An arginine sits just past a pair of phenylalanines, where a hydrophobic strand gives way to the short tail of the target chain. That target is a bacterial glycosyltransferase family 2 protein, possibly just one domain of it, and the binder is a nanobody. All structures and binding effects described here are inferred by computation, not observed.

Target sequence: MNSQTVSVIIPCYNAERFLAEAIESALGQSIAATEIIVVDDGSTDQTRAIVARYPQVKYIYQSRQGVSAARNYGLQVSCGEYIVFFRPR

Starting nanobody: DVQLVESGGGLVQPGGSLRLSCAASGDISSFLETGWYRQAPGKQRELVATITRDGTINYADSVKGRFTISRDNAKNTVYLQMNSLRPEDTAVYYCNAEVPIDERYSRLYWGQGTLVTVSS

A model of the two together, with the target as the first chain:
């Protein structure tokens, strides 16, 4: 059985400056993502509006709890056999 | 790629202690984060403890003061010392590791799990 499903999890907080680049990197990179999950950790900027431009991306929201909680939430909702995290700067 | 093998699980009485080990096939000093998760029957997998490359440690509230995560880079092994065990600690315990792919991405690897049963 070939395992080919990959979930890319992008935790973010106030990521309006980077998020489009991060999503496009996950879509167009050598990582063959079968799903992309953005976990918004309580942003107050344009983060949600940026994700809305990408209908194939799963967006989930939590109130501010920090990057570890956001990654865990993304992991809990992921369906991929392999998990890849995007690491914001 | 990275393989993780847990050991040390078993049956123990409430109040007892157990030490779990997670042996890695890769150099754990290069991993961004290593940790322990657990999954009880019918529940989602939950975080127990993590340790980052720089040594920052985080525990779930339910285990603080009872469990201690540590690592031995020379042995490529991560440990979970579990003291004052309770029946609600019964679960399969999984080791994981976050391994960098490049500057922007990392991949999460899991072990196969080791069963811990706390029962009188």
């Amino acid at each position: 059985m070939n395992s080919q499903t990959v979930s890319v999890i992008i935790p973010c907080y106030n990521a309006e400056r980077f998020l489009a680049e991060a999503i496009e990197s996950a879509l167009g990179q050598s990582i063959a993502a079968t799903e992309i999950i953005v976990v918004d950790d309580g942003s107050t900027d344009q983060t949600r509006a940026i994700v809305a431009r990408y209908p194939q991306v799963k967006y989930i929201y939590q109130s501010r709890q920090g990057v570890s909680a956001a990654r865990n939430y993304g992991l809990q909702v992921s369906c991929g056999e392999y998990i890849v995290f995007f690491r914001p700067r | 790629d990275v393989q993780l093998v847990e050991s040390g699980g078993g049956l123990v009485q409430p109040g007892g202690s157990l030490r779990l080990s997670c042996a890695a096939s890769g150099d754990i000093s290069s991993f961004l984060e290593t940790g322990w998760y657990r999954q009880a029957p019918g529940k989602q997998r939950e975080l127990v403890a993590t340790i980052t490359r720089d040594g920052t440690i985080n525990y779930a509230d339910s285990v603080k003061g009872r469990f201690t995560i540590s690592r031995d880079n020379a042995k490529n092994t991560v440990y979970l010392q579990m003291n004052s065990l309770r029946p609600e600690d019964t679960a399969v315990y999984y080791c994981n590791a976050e391994v960098p792919i490049d500057e922007r991405y990392s991949r999460l690897y899991w072990g196969q799990g080791t069963l811990v049963t706390v029962s009188s």

Residues are numbered sequentially along each chain, not by an antibody scheme, and the arginine is target R87. The binder's third complementarity-determining region (CDR3) runs alongside the strand leading to it, with binder L108, S106 and R104 making backbone hydrogen bonds to target I83, F85 and R87, respectively. Each mutant is made from, and compared with, the baseline, meaning the best design so far.

The first mutant is R104→T/Y105→R. Binder R104 lies against target F86 and the like-charged R89, while binder Y105 hydrogen-bonds to target S25 and touches I31, V84 and F86. The mutant ranks far worse. It yields no reliable pose. Placing a charge among hydrophobic residues may be costly, but the two substitutions cannot be separated.

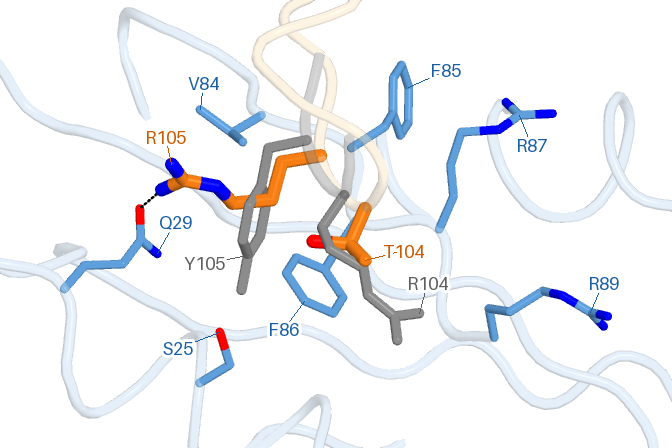
R104→T/Y105→R near target S25, V84, F86 and R89, with old side chains in gray, new ones in orange and target residues in blue. Only one of the repeated predictions is pictured each time, with dashes for its possible hydrogen bonds; only those that persist from model to model count as bonds in the text.

Y105→F removes the hydroxyl through which the binder's tyrosine bonds to target S25. Predicted binding is improved, and this mutant becomes the baseline. The ring still meets target I31, V84 and F86 and now also nestles against V8, S25 and A26, while binder I101 reaches target I31. This largely nonpolar pocket between helix and strand probably suits a plain aromatic ring better than one with a polar tip.

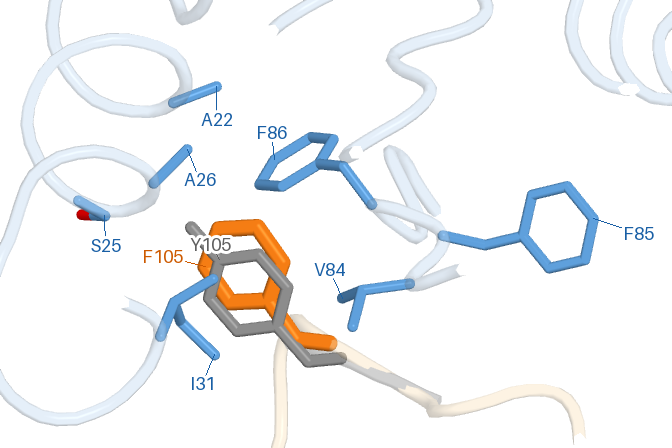
Y105→F among target S25, A26, I31, V84 and F86.

E98→Q/R104→Q neutralizes two CDR3 charges. Binder E98 forms a salt bridge with target R71, and binder R104 rests on target F86 while bonding to the backbone of R87. Predicted affinity decreases sharply. No dependable pose emerges, so contacts cannot explain why this pair fares poorly in this background.

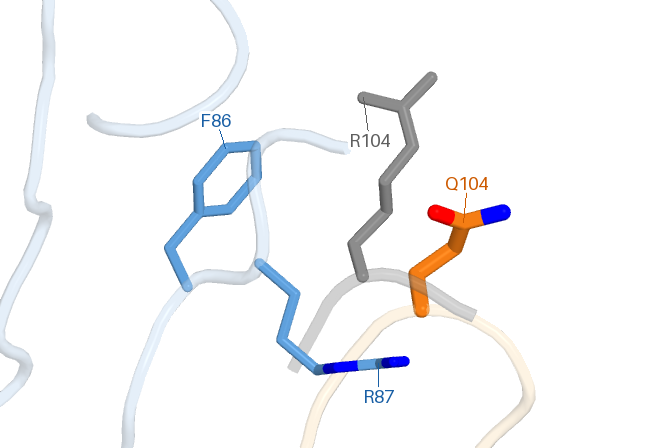
R104→Q beside target F86 and R87, with the mutant superimposed on the baseline pose.

R104→Q/R107→L replaces two binder arginines, the first touching target F86 and the second target Y82 and V84. Predicted binding is essentially unchanged, and the baseline stays. Binder Q104 keeps the arginine's contacts and L107 retains target Y82, though binder I101 leaves target I31. Neither positive charge appears to contribute much.

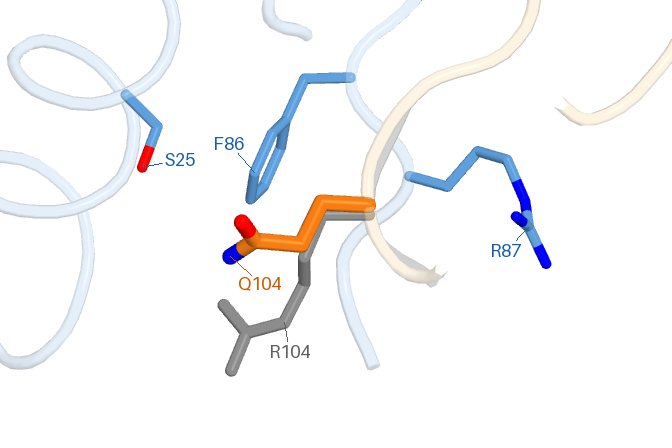
R104→Q with target S25, F86 and R87.

In E98→V/R104→E, the binder's salt-bridge partner for target R71 becomes hydrophobic, and the charge beside target F86 is reversed. The pair is predicted to weaken binding greatly. The nanobody cannot be placed with confidence. Valine offers target R71 no polar partner, which may matter, although the effect could come from either position.

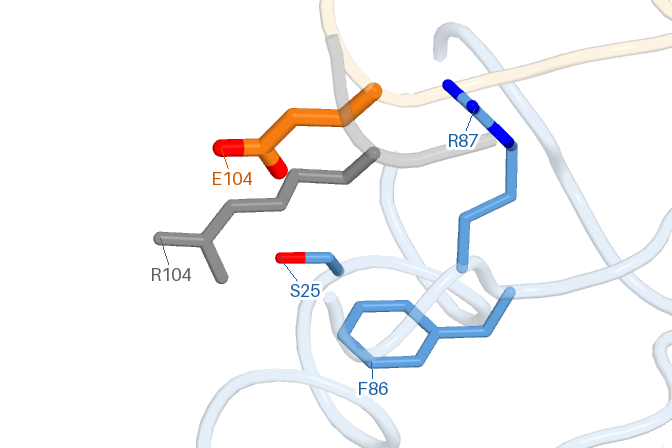
R104→E near target S25, F86 and R87, with the mutant overlaid on the baseline pose.

Next, R104→Q is made alone, at the binder position that contacts target F86 and R87. It ranks about the same and is not retained. Both contacts persist, as expected when the hydrogen bond uses only backbone atoms and both side chains have a nonpolar stem. The earlier loss with E98→Q/R104→Q therefore seems to require the change at binder position 98, alone or in combination.

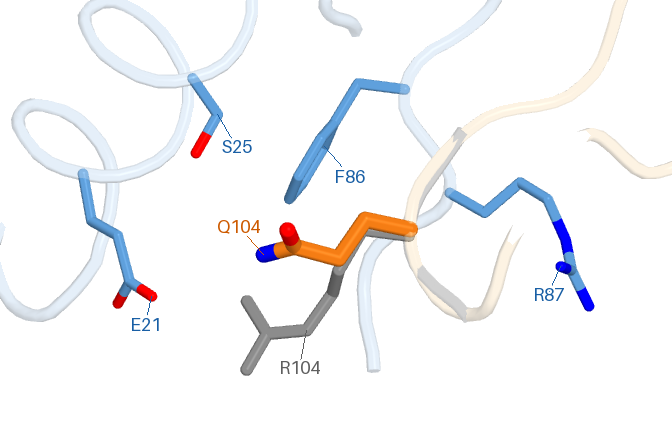
R104→Q alongside target E21, S25, F86 and R87.

F105→R/R107→I alters the binder ring that fills the pocket around target V8, I31 and V84, along with the arginine lying on target Y82 and V84. The modelled interface deteriorates. Binder R105 retains only target F86, and binder I107 merely grazes target I83. Binder L32 and I101 lose their contacts, although E33, Y37 and L47 gain others at target S68 and N72. The likeliest cause is that a charged side chain cannot stand in for the ring in a nonpolar pocket.

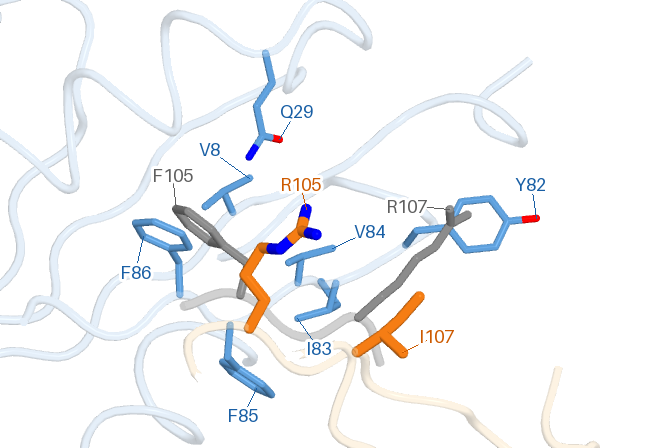
F105→R/R107→I near target V8, Y82, I83, V84 and F86.

R107→L on its own puts a neutral side chain where the binder meets target Y82 and V84. Predicted affinity holds about level, leaving the baseline as it is. The leucine keeps target Y82, binder R104 gains a hydrogen bond to target S25, and binder I101 loses target I31. Position 107 of the binder apparently does not need arginine.

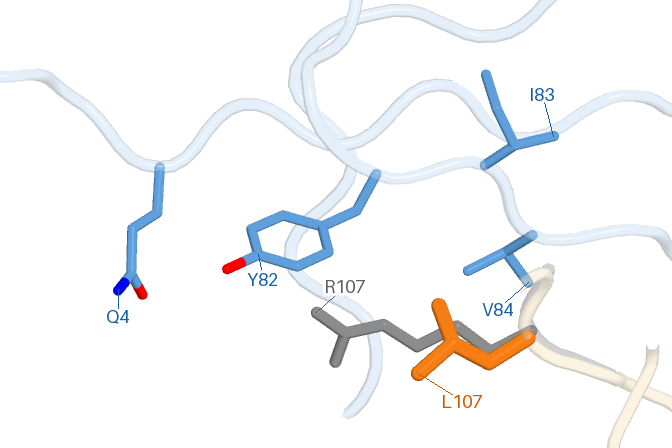
R107→L beside target Y82, I83 and V84.

F105→R/R107→Q again exchanges the binder's pocket-filling ring for arginine, now with glutamine at the position touching target Y82 and V84. Predicted binding is reduced. Binder R105 touches only target F86, binder Q107 just brushes target Y82 and I83, and the surrounding contacts shift as they do with F105→R/R107→I. The same result with a polar or a nonpolar residue at 107 points toward the shared substitution at 105.

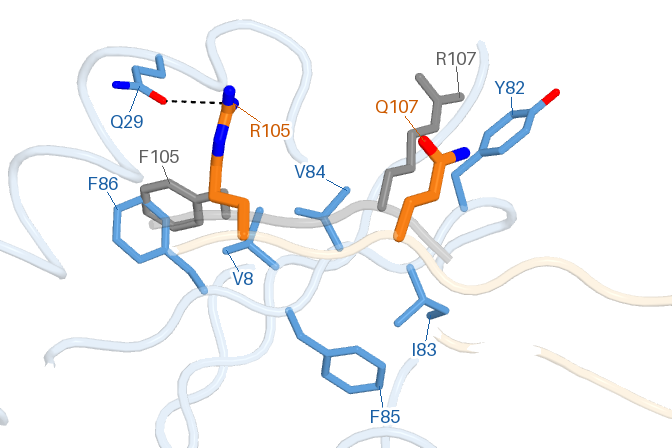
F105→R/R107→Q with target V8, Y82, I83, V84 and F86.

S106→Y/R107→H introduces two adjacent rings. Binder S106 pairs through its backbone with target F85, and binder R107 leans on target Y82 and V84. This mutant ranks far worse. No trustworthy pose is found. A bulky tyrosine might crowd the paired backbones, but there are no contacts to confirm it.

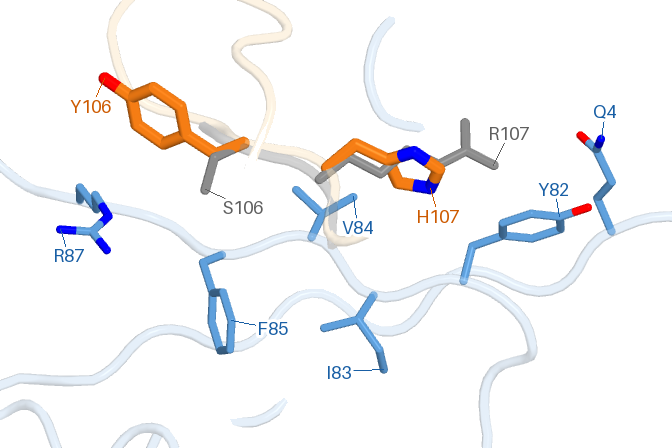
S106→Y/R107→H along target Y82, I83, V84 and F85.

I101→V/S106→A trims two binder side chains, one touching target I31 and V84 and the other at the backbone pairing with target F85. Predicted binding is greatly reduced. Binder V101 scarcely reaches target I31, although binder A106 keeps the backbone bond and E98 gains a salt bridge to target R87. Lost packing or the missing serine hydroxyl may unsettle the loop, but these modest contact changes do not explain so large an effect.

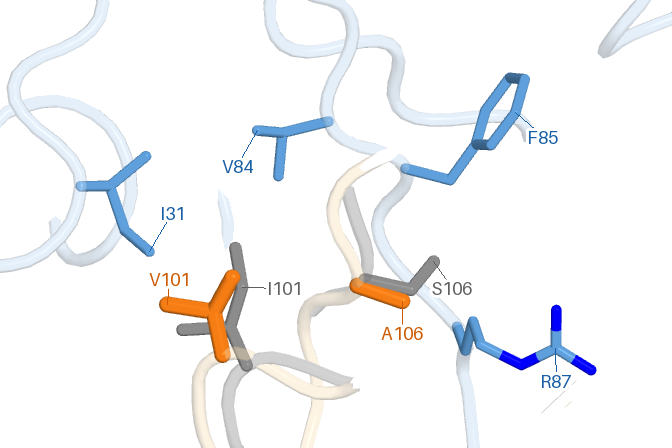
I101→V/S106→A near target I31, V84, F85 and R87.

L32→E/R104→Q changes a CDR1 leucine that lies against target R87, together with the binder arginine on target F86. Predicted affinity increases greatly, and both substitutions enter the baseline. Binder E32 forms a salt bridge with target R87 and also touches P88, while binder Q104 adds a hydrogen bond to target S25. Binder E33 and Y37 gain hydrogen bonds to target S68 and N72, respectively, though binder I101 leaves target I31. Because R104→Q alone is neutral, the gain probably comes from L32→E, perhaps in concert with it. Glutamate can lie along an arginine as leucine does while also complementing its charge.

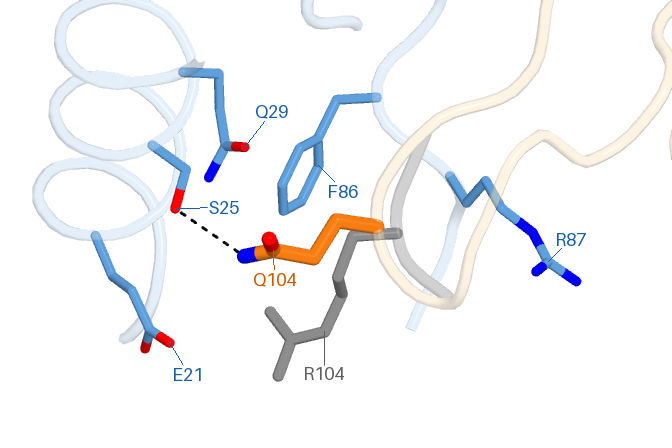
R104→Q among target S25, Q29, F86 and R87.

E98→Q/R107→V follows. Binder E98 now touches target F85 as well as forming its salt bridge with R71, and binder R107 rests on target Y82. The modelled interface improves, and the pair is carried forward. Binder Q98 hydrogen-bonds to target R71 and keeps the same packing. Binder V107 only skims target I83 and V84, and binder I101 loses target V84. Neither substitution is isolated, but binder E33 forms a salt bridge with target R71 in this design, which may make a charge at 98 dispensable. Glutamines at 98 and 104 fare poorly together in the earlier background, so their effect evidently depends on context.

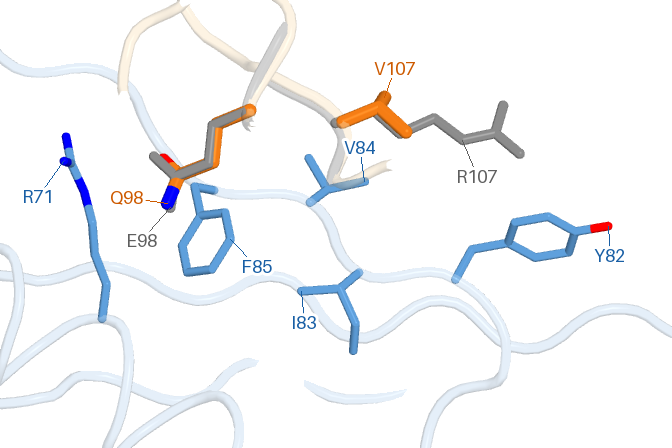
E98→Q/R107→V with target R71, Y82, I83, V84 and F85.

P100→D/Q104→D adds two acids to CDR3. Binder P100 sits against target R87, and binder Q104 contacts target S25, F86 and R87. The combination is predicted to weaken binding. Binder D100 and D104 form salt bridges with target R87 and R89, respectively, but the bond to target S25 disappears. Binder E32 also stops packing against target R87 while gaining a salt bridge to R71. The extra ion pairs may not repay the loss of proline's rigidity and the disturbance to existing contacts.

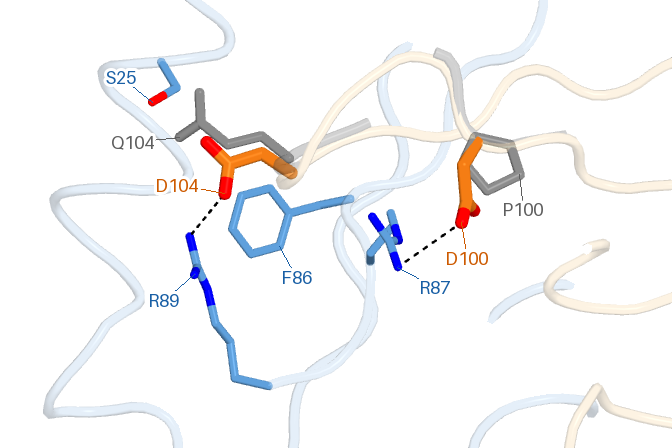
P100→D/Q104→D near target S25, F86, R87 and R89.

E33→R/L108→M involves both CDR1 and CDR3. Binder E33 bonds to target S68 and R71, while binder L108 fits against target L75, I83 and F85. The modelled interface deteriorates severely. The pose shifts, neither new residue holds a consistent contact, and binder Y37, T50 and N58 lose interactions with target N72 and S68. Repulsion between the new arginine and target R71 is plausible, though the methionine may contribute too.

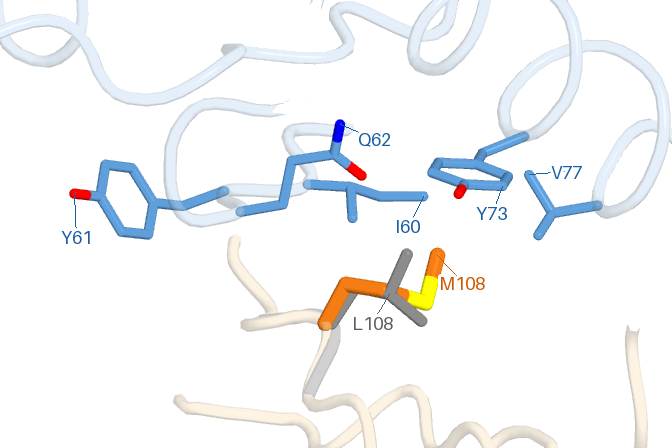
L108→M with target I60, Y61, Q62, Y73 and V77, the baseline binder being superimposed on the mutant's pose.

P100→L replaces only the binder proline that lies against target R87. Predicted affinity decreases steeply. Leucine still touches that arginine, and binder E103 gains a backbone hydrogen bond to it. However, binder E32 loses its packing there, and target S68 loses its packing with binder E33 and its hydrogen bond with binder T50. Since both replacements of this proline accompany disturbances outside CDR3, its ring probably holds the loop in a shape that seats the rest of the binder.

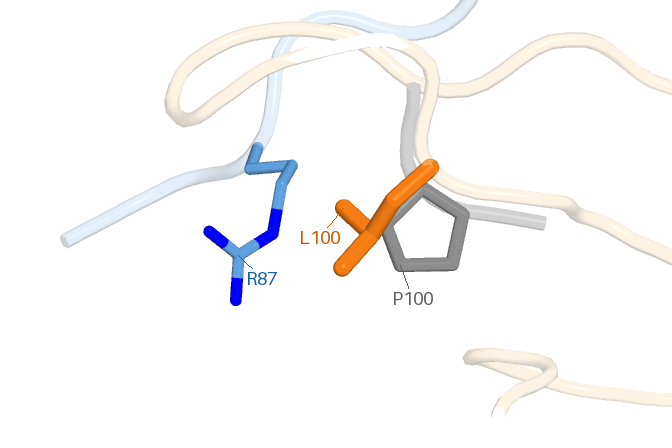
P100→L beside target R87.

R53→K/F105→Y changes a CDR2 arginine close to the like-charged target R87 and restores the hydroxyl on the binder ring touching target V8, S25, I31, V84 and F86. The mutant ranks worse. Binder K53 makes no lasting contact, and binder Y105 hydrogen-bonds to target S25 and the backbone of A26 but no longer reaches V8. Binder E32, T50 and N58 each lose a contact. This agrees with the earlier preference for phenylalanine, though the lysine may share responsibility.

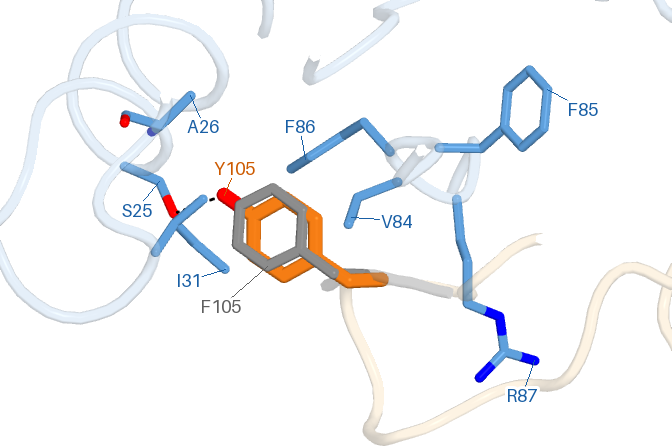
F105→Y among target S25, A26, I31, V84 and F86.

E33→R/V107→I reverses the binder charge that engages target S68 and R71, and enlarges the valine lightly touching target I83 and V84. Predicted binding is much reduced. The nanobody adopts a different pose, with its R33 on target V77 and its I107 on target Y61. Both mutants containing E33→R are displaced, suggesting that a positive charge is poorly tolerated opposite target R71, although neither tests it alone.

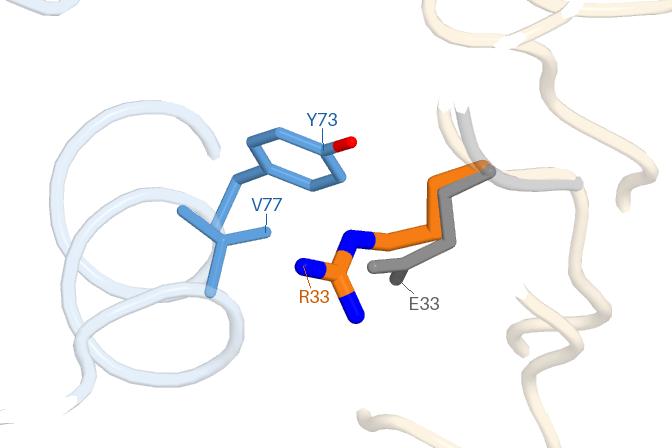
E33→R with target Y73 and V77, the baseline binder being overlaid on the mutant's pose.

The best design overall carries L32→E/E98→Q/R104→Q/Y105→F/R107→V. It ranks far better than the starting nanobody, and its interface is predicted with confidence.

Final nanobody: DVQLVESGGGLVQPGGSLRLSCAASGDISSFEETGWYRQAPGKQRELVATITRDGTINYADSVKGRFTISRDNAKNTVYLQMNSLRPEDTAVYYCNAQVPIDEQFSVLYWGQGTLVTVSS

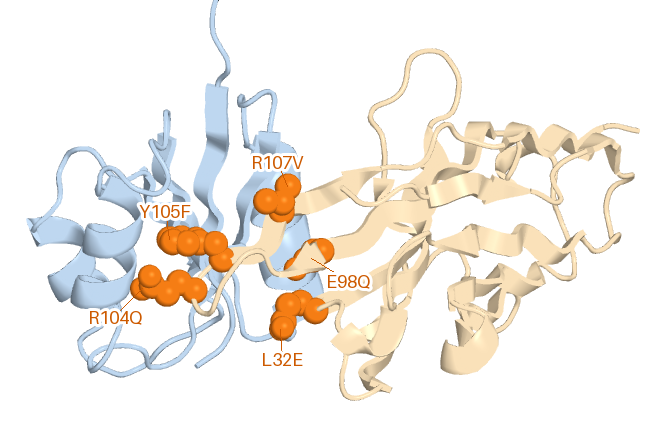
The whole final complex, with the target in pale blue, the binder in pale orange and side chains that differ from the start as orange spheres.

Against this target, the predictions favor a CDR3 that pairs its backbone at positions 104, 106 and 108 with target R87, F85 and I83, and covers the nearby hydrophobic surface. Phenylalanine is preferred at binder 105, in the pocket formed by target V8, S25, I31, V84 and F86, while binder L108 covers target L75, I83 and F85. Proline at binder 100 appears to support this arrangement, and I101 and S106 are best left in place, though neither is tested alone. Binder position 107 is more permissive, accepting arginine, leucine or valine.

Around that core, the predictions favor glutamates at binder 32 and 33, facing target R87 and R71. With those acids present, neutral glutamines at binder 98 and 104 can supply hydrogen bonds to target R71 and S25, while binder Y37 and T50 bond to the target helix at N72 and S68. The predictions argue against arginine at binder 33 or 105, against replacing the proline, and against adding salt bridges at the expense of contacts already in place.